Minibinder mutations against a flavodoxin-like protein

This site posed the problem of covering a surface made largely of loops, where bulky aromatic side chains lay beside bare glycine backbone and charged groups. The target was a flavodoxin-like domain-containing protein from an unclassified Methanosphaera, and the binder was an 83-residue minibinder. All structures and effects here came from a prediction model and may not match real binding.

Target sequence: MTKTAIIYFSASTNKVTKNIAQKLAQINNDDIYEIKPVDEYTNADLNWNDSNSRTTQEKENNNIRPEIASNIDITNYDNIILGFPVWWYTAPAIIKTFLENNNFTNKTIKIFVTSGGTGINEVETKITQEYPEINWKNGERLTGREDIGKLKEFIEQ

Starting binder: SILKHMQEKVENFKEFFELSENDEAYRKAKEILSYYQQKLKAASSPEEKEKVEREYLKEFLSQLRGLLKDEQDEFDDYFGLPF

Folding the sequences together gives this model.
């Protein structure tokens, strides 16, 4: 039987992604891990209106890779469900750190995203083009208001 | 596109909070969208268009938050980022 890990990033102000990850993990009692940056994002860091804020700098410089505080060992998992909020129509830079720091040979990744506007297709197109060697399964935009049957379908499909 | 993203935000706002067509918050969201769509049409450079997008998102957050009765925390969590 295959083994699944639920892995998510949630900035200090975005609890929706964490809550969805927890619901997904409870369905099959899957292990759940949080991607935590070494330097946690402050409210000032998340101020998208400030041209000097950390989130703006990450948008402007696609080479920035925020460091992850604790390695998540994915060796024994076959399937990864990877959840994150959408930042500037794509994955936060720390998700790229996670993807580049791990070996996904013989594993699948399925993403879920949280967003106030951006659909799954735009984010998925960008991330799969950037990491084409990963075996991507179809992702979804989730709101946290899905019934358990919908969440179960997401996990199994 | 900037226009597509602006439209999607209003649609997701209506859906997330289950707002009726006549809800004050939804009508305000459409009013803000309409105003900034016209400003977007008038913008002649990529820099001007990005400025319009930022102004739209700022106005979306500031004017709509107060029209939601008990759901300000959910609004902040889901719509507080501009994307």
């Amino acid at each position: 039987m295959t083994k699944t890990a639920i892995i998510y990033f949630s900035a200090s102000t975005n609890k929706v992604t964490k809550n969805i990850a927890q619901k997904l993990a409870q369905i099959n009692n899957d292990d759940i891990y949080e991607i935590k940056p070494v330097d946690e994002y402050t409210n000032a860091d998340l101020n998208w209106n400030d041209s000097n804020s950390r989130t703006t700098q990450e948008k402007e410089n696609n080479n920035i890779r925020p460091e992850i505080a604790s390695n998540i060992d994915i060796t024994n998992y076959d399937n990864i469900i990877l959840g994150f909020p959408v930042w500037w129509y794509t994955a936060p830079a720390i998700i790229k750190t996670f993807l580049e720091n791990n070996n996904f040979t013989n594993k699948t990744i399925k993403i879920f995203v949280t967003s106030g506007g951006t659909g799954i297709n735009e984010v998925e197109t960008k991330i799969t083009q950037e990491y084409p060697e990963i075996n991507w399964k179809n992702g979804e935009r989730l709101t946290g208001r899905e019934d358990i049957g919908k969440l179960k379908e997401f996990i199994e499909q | 596109s900037i226009l597509k993203h602006m439209q999607e935000k209003v649609e997701n706002f209506k859906e997330f909070f289950e707002l009726s067509e006549n809800d004050e918050a939804y009508r305000k969201a459409k009013e803000i969208l309409s105003y900034y769509q016209q400003k977007l049409k008038a913008a002649s450079s990529p820099e001007e268009k990005e400025k319009v997008e930022r102004e739209y998102l700022k106005e979306f957050l500031s004017q709509l938050r107060g029209l939601l009765k008990d759901e300000q925390d959910e609004f902040d969590d889901y719509f507080g980022l501009p994307f």

Each round mutated the template, meaning the best binder up to that point.

Round 1 made p.Glu71Asp in a binder loop, where the glutamate formed a salt bridge with target Arg145. Predicted binding was essentially unchanged, and the template stayed. The shorter aspartate had no steady target contact, suggesting that the bridge contributed little.

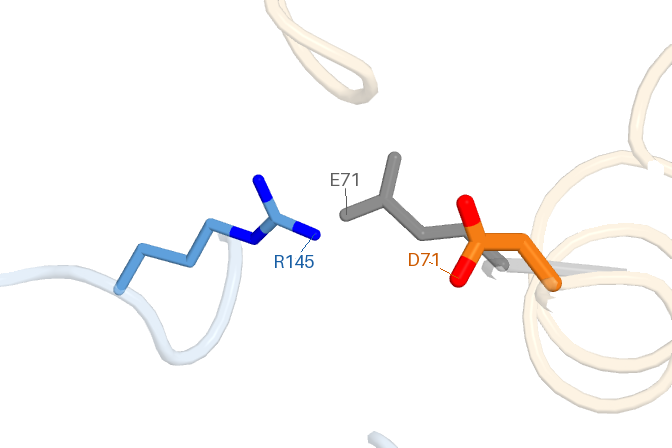
The p.Glu71Asp mutation near target Arg145, with the old side chain gray, the new one orange and target residues blue. Only one of the repeated predictions is pictured each time, with dashes for its possible hydrogen bonds; a bond that most other predictions lack is treated as absent in the text.

Round 2 combined p.Leu57Phe in helix 3 with p.Glu71Leu. Leu57 had rested against target Trp48, and Glu71 had paired with target Arg145. The result was a far poorer predicted binder and was dropped. The model could not place it reliably, and neither mutation could be blamed individually.

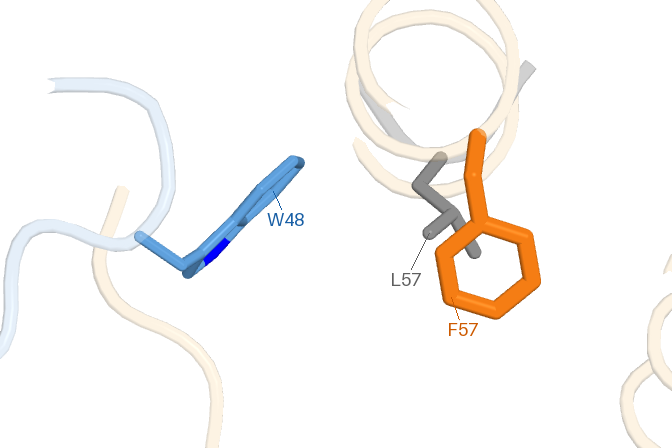
The p.Leu57Phe mutation near target Trp48, with the variant laid onto the template's pose.

Round 3 tried p.Phe83Ile at the binder's C-terminus. The phenylalanine lay against target Trp87, Trp88 and Tyr89, while its backbone hydrogen-bonded to target Gly116, Gly117 and Thr118. The predicted effect was negative, so Phe83 stayed. The variant's pose was uncertain, though losing a ring among aromatic neighbors was a plausible cause.

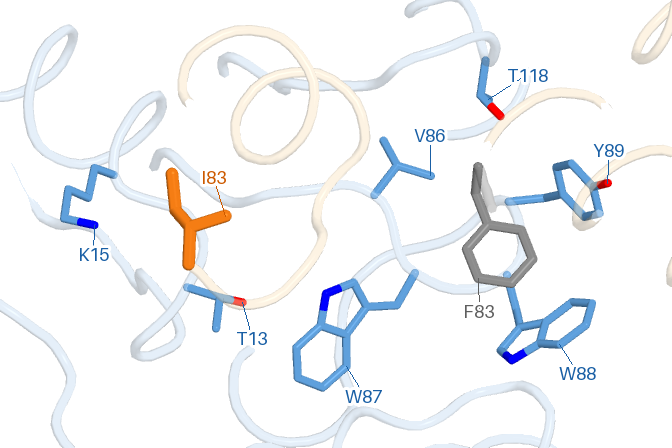
The p.Phe83Ile mutation near target Trp87, Trp88, Tyr89 and Thr118, overlaid on the template's pose.

Round 4 paired p.Lys9His in helix 1 with p.Gly66Ala in helix 3. Lys9 only grazed target Gly116 and Gly117, and Gly66 had no steady target contact. The pair gave a predicted gain and entered the template. His9 packed against both glycines, while Ala66 remained off the interface. The ring may have covered exposed backbone, and alanine may have steadied its helix, but their contributions were not separated.

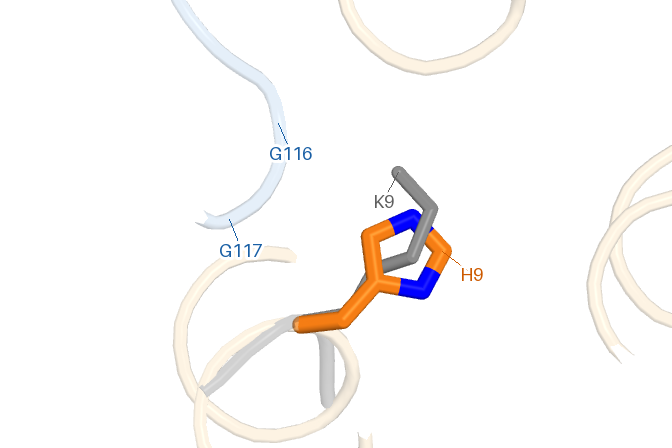
The p.Lys9His mutation beside target Gly116 and Gly117.

Round 5 applied p.Leu57Phe alone, replacing the leucine against target Trp48. This was expected to reduce affinity and was not kept. Phe57 still touched Trp48, but binder Asp77 lost contact with target Val16. A rigid ring may have fitted this space poorly and shifted the binder.

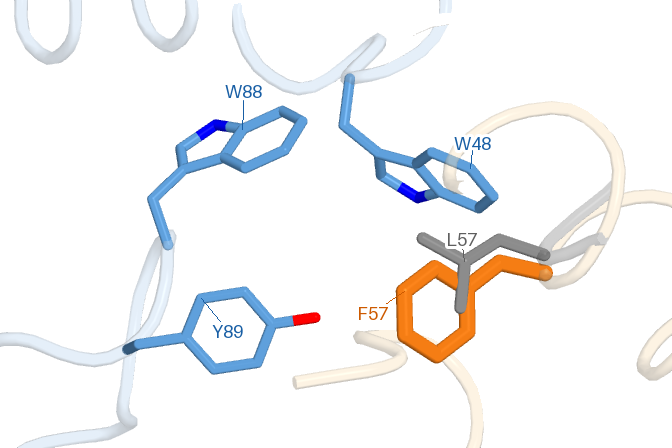
The p.Leu57Phe mutation with target Trp48, Trp88 and Tyr89.

Round 6 introduced p.Arg54Pro in helix 3. The arginine hydrogen-bonded to the backbone of target Trp48 and packed on target Trp88, although it sat near the like charge of target Lys59. A predicted loss followed, and Arg54 was retained. Proline touched Trp48 without the hydrogen bond. Binder Glu50 and Glu53 also lost their bonds to target Lys59 and Tyr89, respectively, consistent with proline distorting the helix.

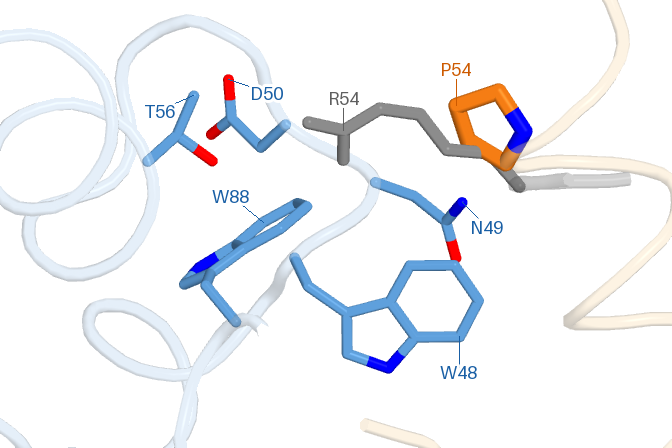
The p.Arg54Pro mutation near target Trp48, Asn49 and Trp88.

Round 7 made p.His9Phe, changing the ring that lay on target Gly116 and Gly117. The variant was a better predicted binder and became the template. Phe9 covered the same glycines, probably with a better nonpolar fit, since glycine leaves its backbone open to close packing. Elsewhere, binder Lys58 reached target Asn49 and binder Tyr78 reached target Leu142.

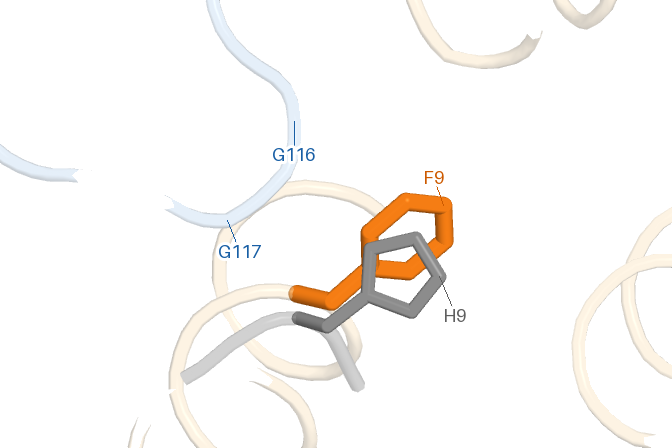
The p.His9Phe mutation over target Gly116 and Gly117.

Round 8 combined p.His5Lys in helix 1 with p.Glu50Asn in helix 3. His5 touched target Tyr89 and Thr118 and hydrogen-bonded to target Glu122. Glu50 formed a salt bridge with target Lys59, close to the like charge of target Glu60. The predicted effect was strongly negative, and both were discarded. Lys5 kept the packing and formed a salt bridge with Glu122, whereas Asn50 had no steady contact. Losing the histidine ring, the Lys59 bridge or both could have been responsible.

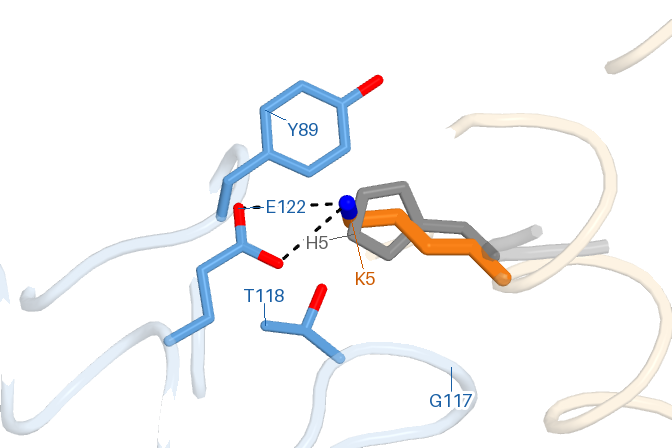
The p.His5Lys mutation with target Tyr89, Gly117, Thr118 and Glu122.

Round 9 tested p.Tyr78Gln in helix 4. The tyrosine packed on target Val16, Thr114, Ser115 and Arg141 through Thr143, hydrogen-bonding to Arg141 and the Ser115 and Leu142 backbones. Predicted binding was about the same, so the template stood. Glutamine kept only the Ser115 bond and Thr143 packing. Those may have been the useful contacts, but the tolerance was otherwise unexplained.

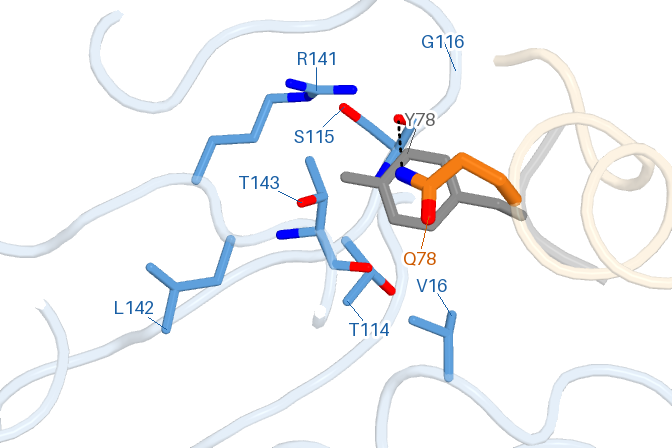
The p.Tyr78Gln mutation among target Val16, Ser115, Arg141, Leu142 and Thr143.

Round 10 made p.Glu74Arg in helix 4, where the glutamate only brushed target Arg145. It produced a large predicted loss and was set aside. Arg74 placed a positive charge beside Arg145, making repulsion the likely reason.

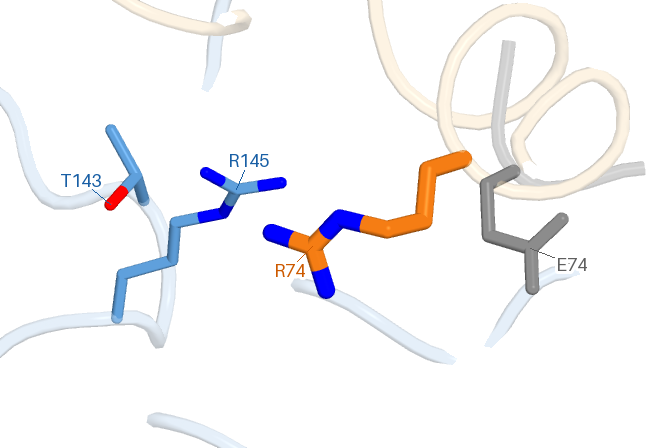
The p.Glu74Arg mutation near target Thr143 and Arg145.

Round 11 introduced p.Leu81Tyr in the binder's terminal loop, where leucine touched target Asn14 and Trp87. The mutation was expected to enhance affinity and joined the template. Tyr81 packed against target Leu46, Trp48, Thr55, Trp87 and Trp88 and hydrogen-bonded to Thr55 and Trp88. A ring with a polar tip apparently suited this tryptophan-lined pocket. Binder Phe83 also gained a backbone hydrogen bond with Trp88.

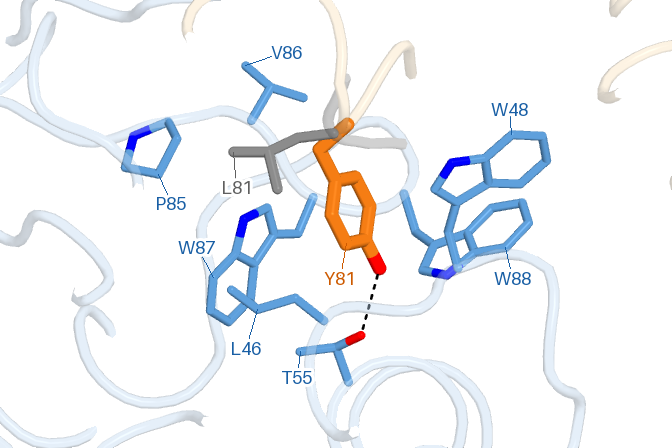
The p.Leu81Tyr mutation among target Leu46, Trp48, Thr55, Trp87 and Trp88.

Round 12 tried p.Leu57Met at the leucine resting on target Trp48. The predicted effect was positive, and this variant became the template. Met57 kept that contact, and binder Lys58 and Phe83 now reached Trp48 too. The flexible, unbranched methionine probably adapted to the indole ring more readily than leucine or phenylalanine.

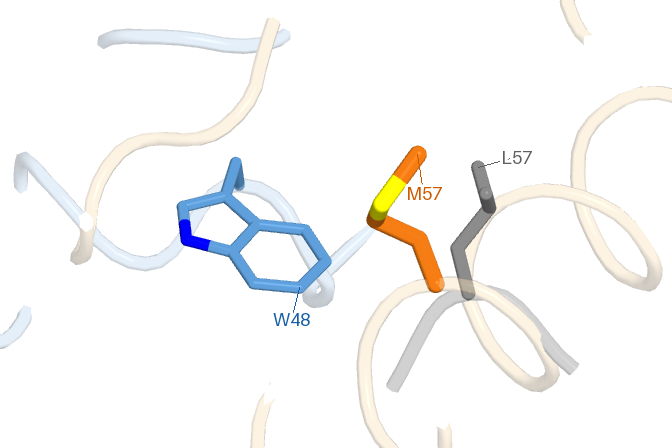
The p.Leu57Met mutation against target Trp48.

Round 13 applied p.Phe83Ile to this template, in which the phenylalanine packed on target Trp48, Trp88 and Tyr89 and made backbone hydrogen bonds with the latter pair. The variant was a much poorer predicted binder and was rejected. Isoleucine touched the same residues but lost the Tyr89 bond. As in round 3, a branched aliphatic side chain seemed a poor substitute for a flat ring.

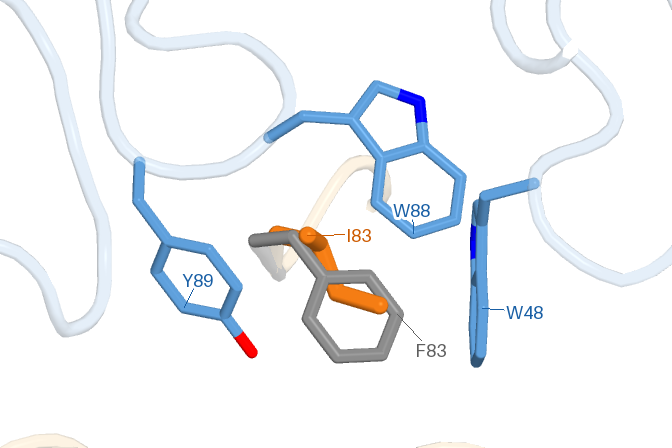
The p.Phe83Ile mutation with target Trp48, Trp88 and Tyr89.

Round 14 made p.Phe17Leu in helix 1, at a residue in marginal contact with target Arg145. The outcome was a predicted loss, leaving Phe17 in place. Leucine had no steady target contact. So small an interface change hardly explained the result, and the ring may instead have supported the binder's fold.

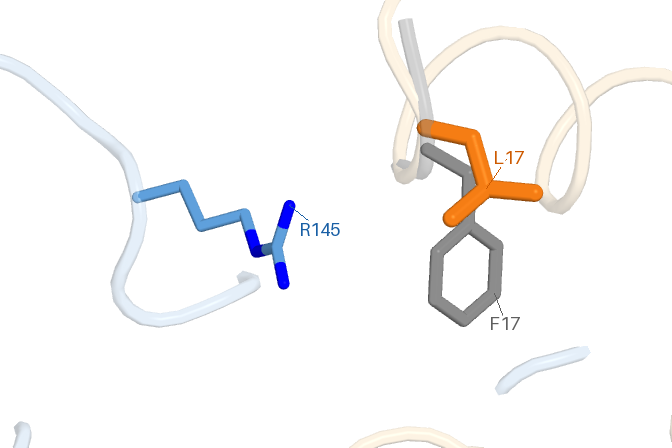
The p.Phe17Leu mutation near target Arg145.

Round 15 tested p.Phe16Tyr in helix 1. Phe16 packed on target Thr143 and Arg145, with its backbone hydrogen-bonded to Arg145. The predicted effect was neutral, and the mutation was not adopted. Tyrosine made the same contacts, its hydroxyl apparently adding nothing.

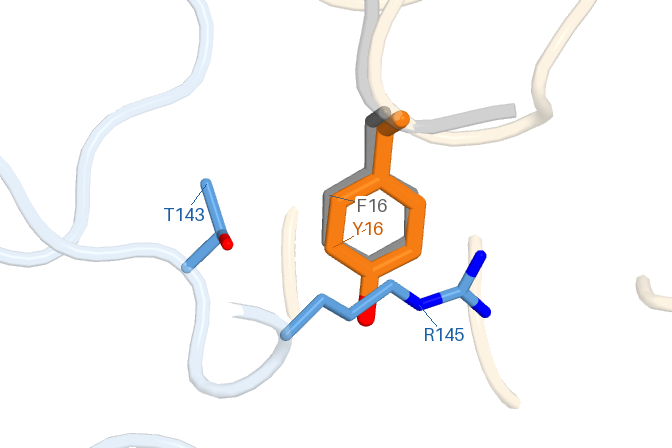
The p.Phe16Tyr mutation beside target Thr143 and Arg145.

Round 16 introduced p.Phe9Leu at the ring covering target Gly116 and Gly117. Expected affinity was little changed, so Phe9 remained. Leucine covered both glycines, suggesting that nonpolar bulk mattered more than aromaticity here.

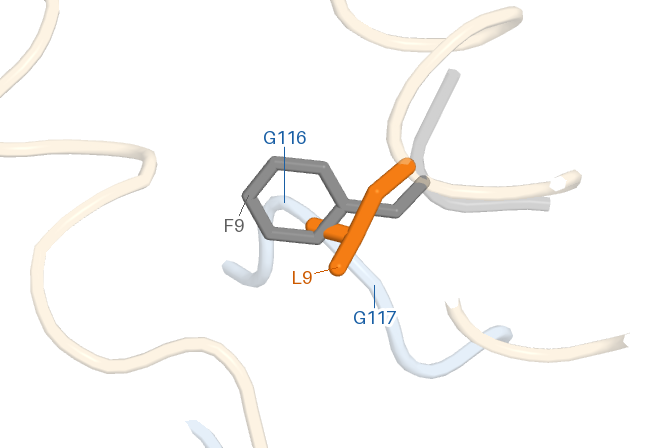
The p.Phe9Leu mutation over target Gly116 and Gly117.

The best design was the one from round 12, carrying p.Lys9Phe, p.Leu57Met, p.Gly66Ala and p.Leu81Tyr relative to the start. It was a far better predicted binder, with a confidently modelled interface.

Final binder: SILKHMQEFVENFKEFFELSENDEAYRKAKEILSYYQQKLKAASSPEEKEKVEREYMKEFLSQLRALLKDEQDEFDDYFGYPF

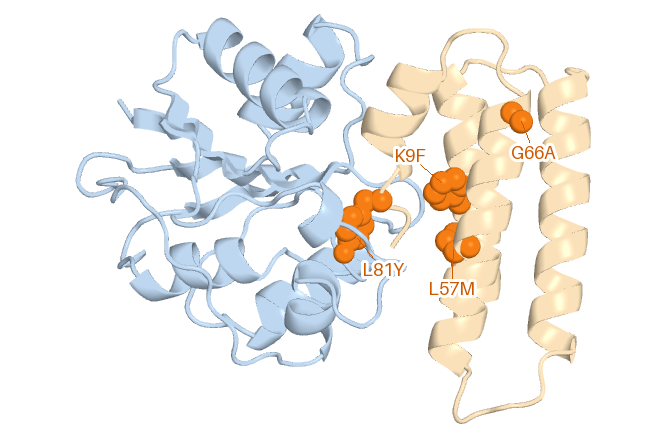
The final complex, with the target pale blue, the binder pale orange and side chains that differ from the start as orange spheres.

Overall, the predictions favored close packing on the target's aromatic cluster around Trp48, Trp87, Trp88 and Tyr89. In the binder, that meant tyrosine at 81 for both packing and hydrogen bonds, phenylalanine at 83 and flexible methionine at 57. They also favored a nonpolar side chain, phenylalanine or leucine, at binder position 9 over target Gly116 and Gly117. Binder positions 16, 71 and 78 contacted the target but tolerated tyrosine, aspartate and glutamine, respectively.

The predictions argued against a positive charge at binder position 74 beside target Arg145, proline at 54, phenylalanine at 57, and aliphatic replacements for the rings at 17 and 83. They also favored keeping binder His5 and Glu50, although those were only changed together.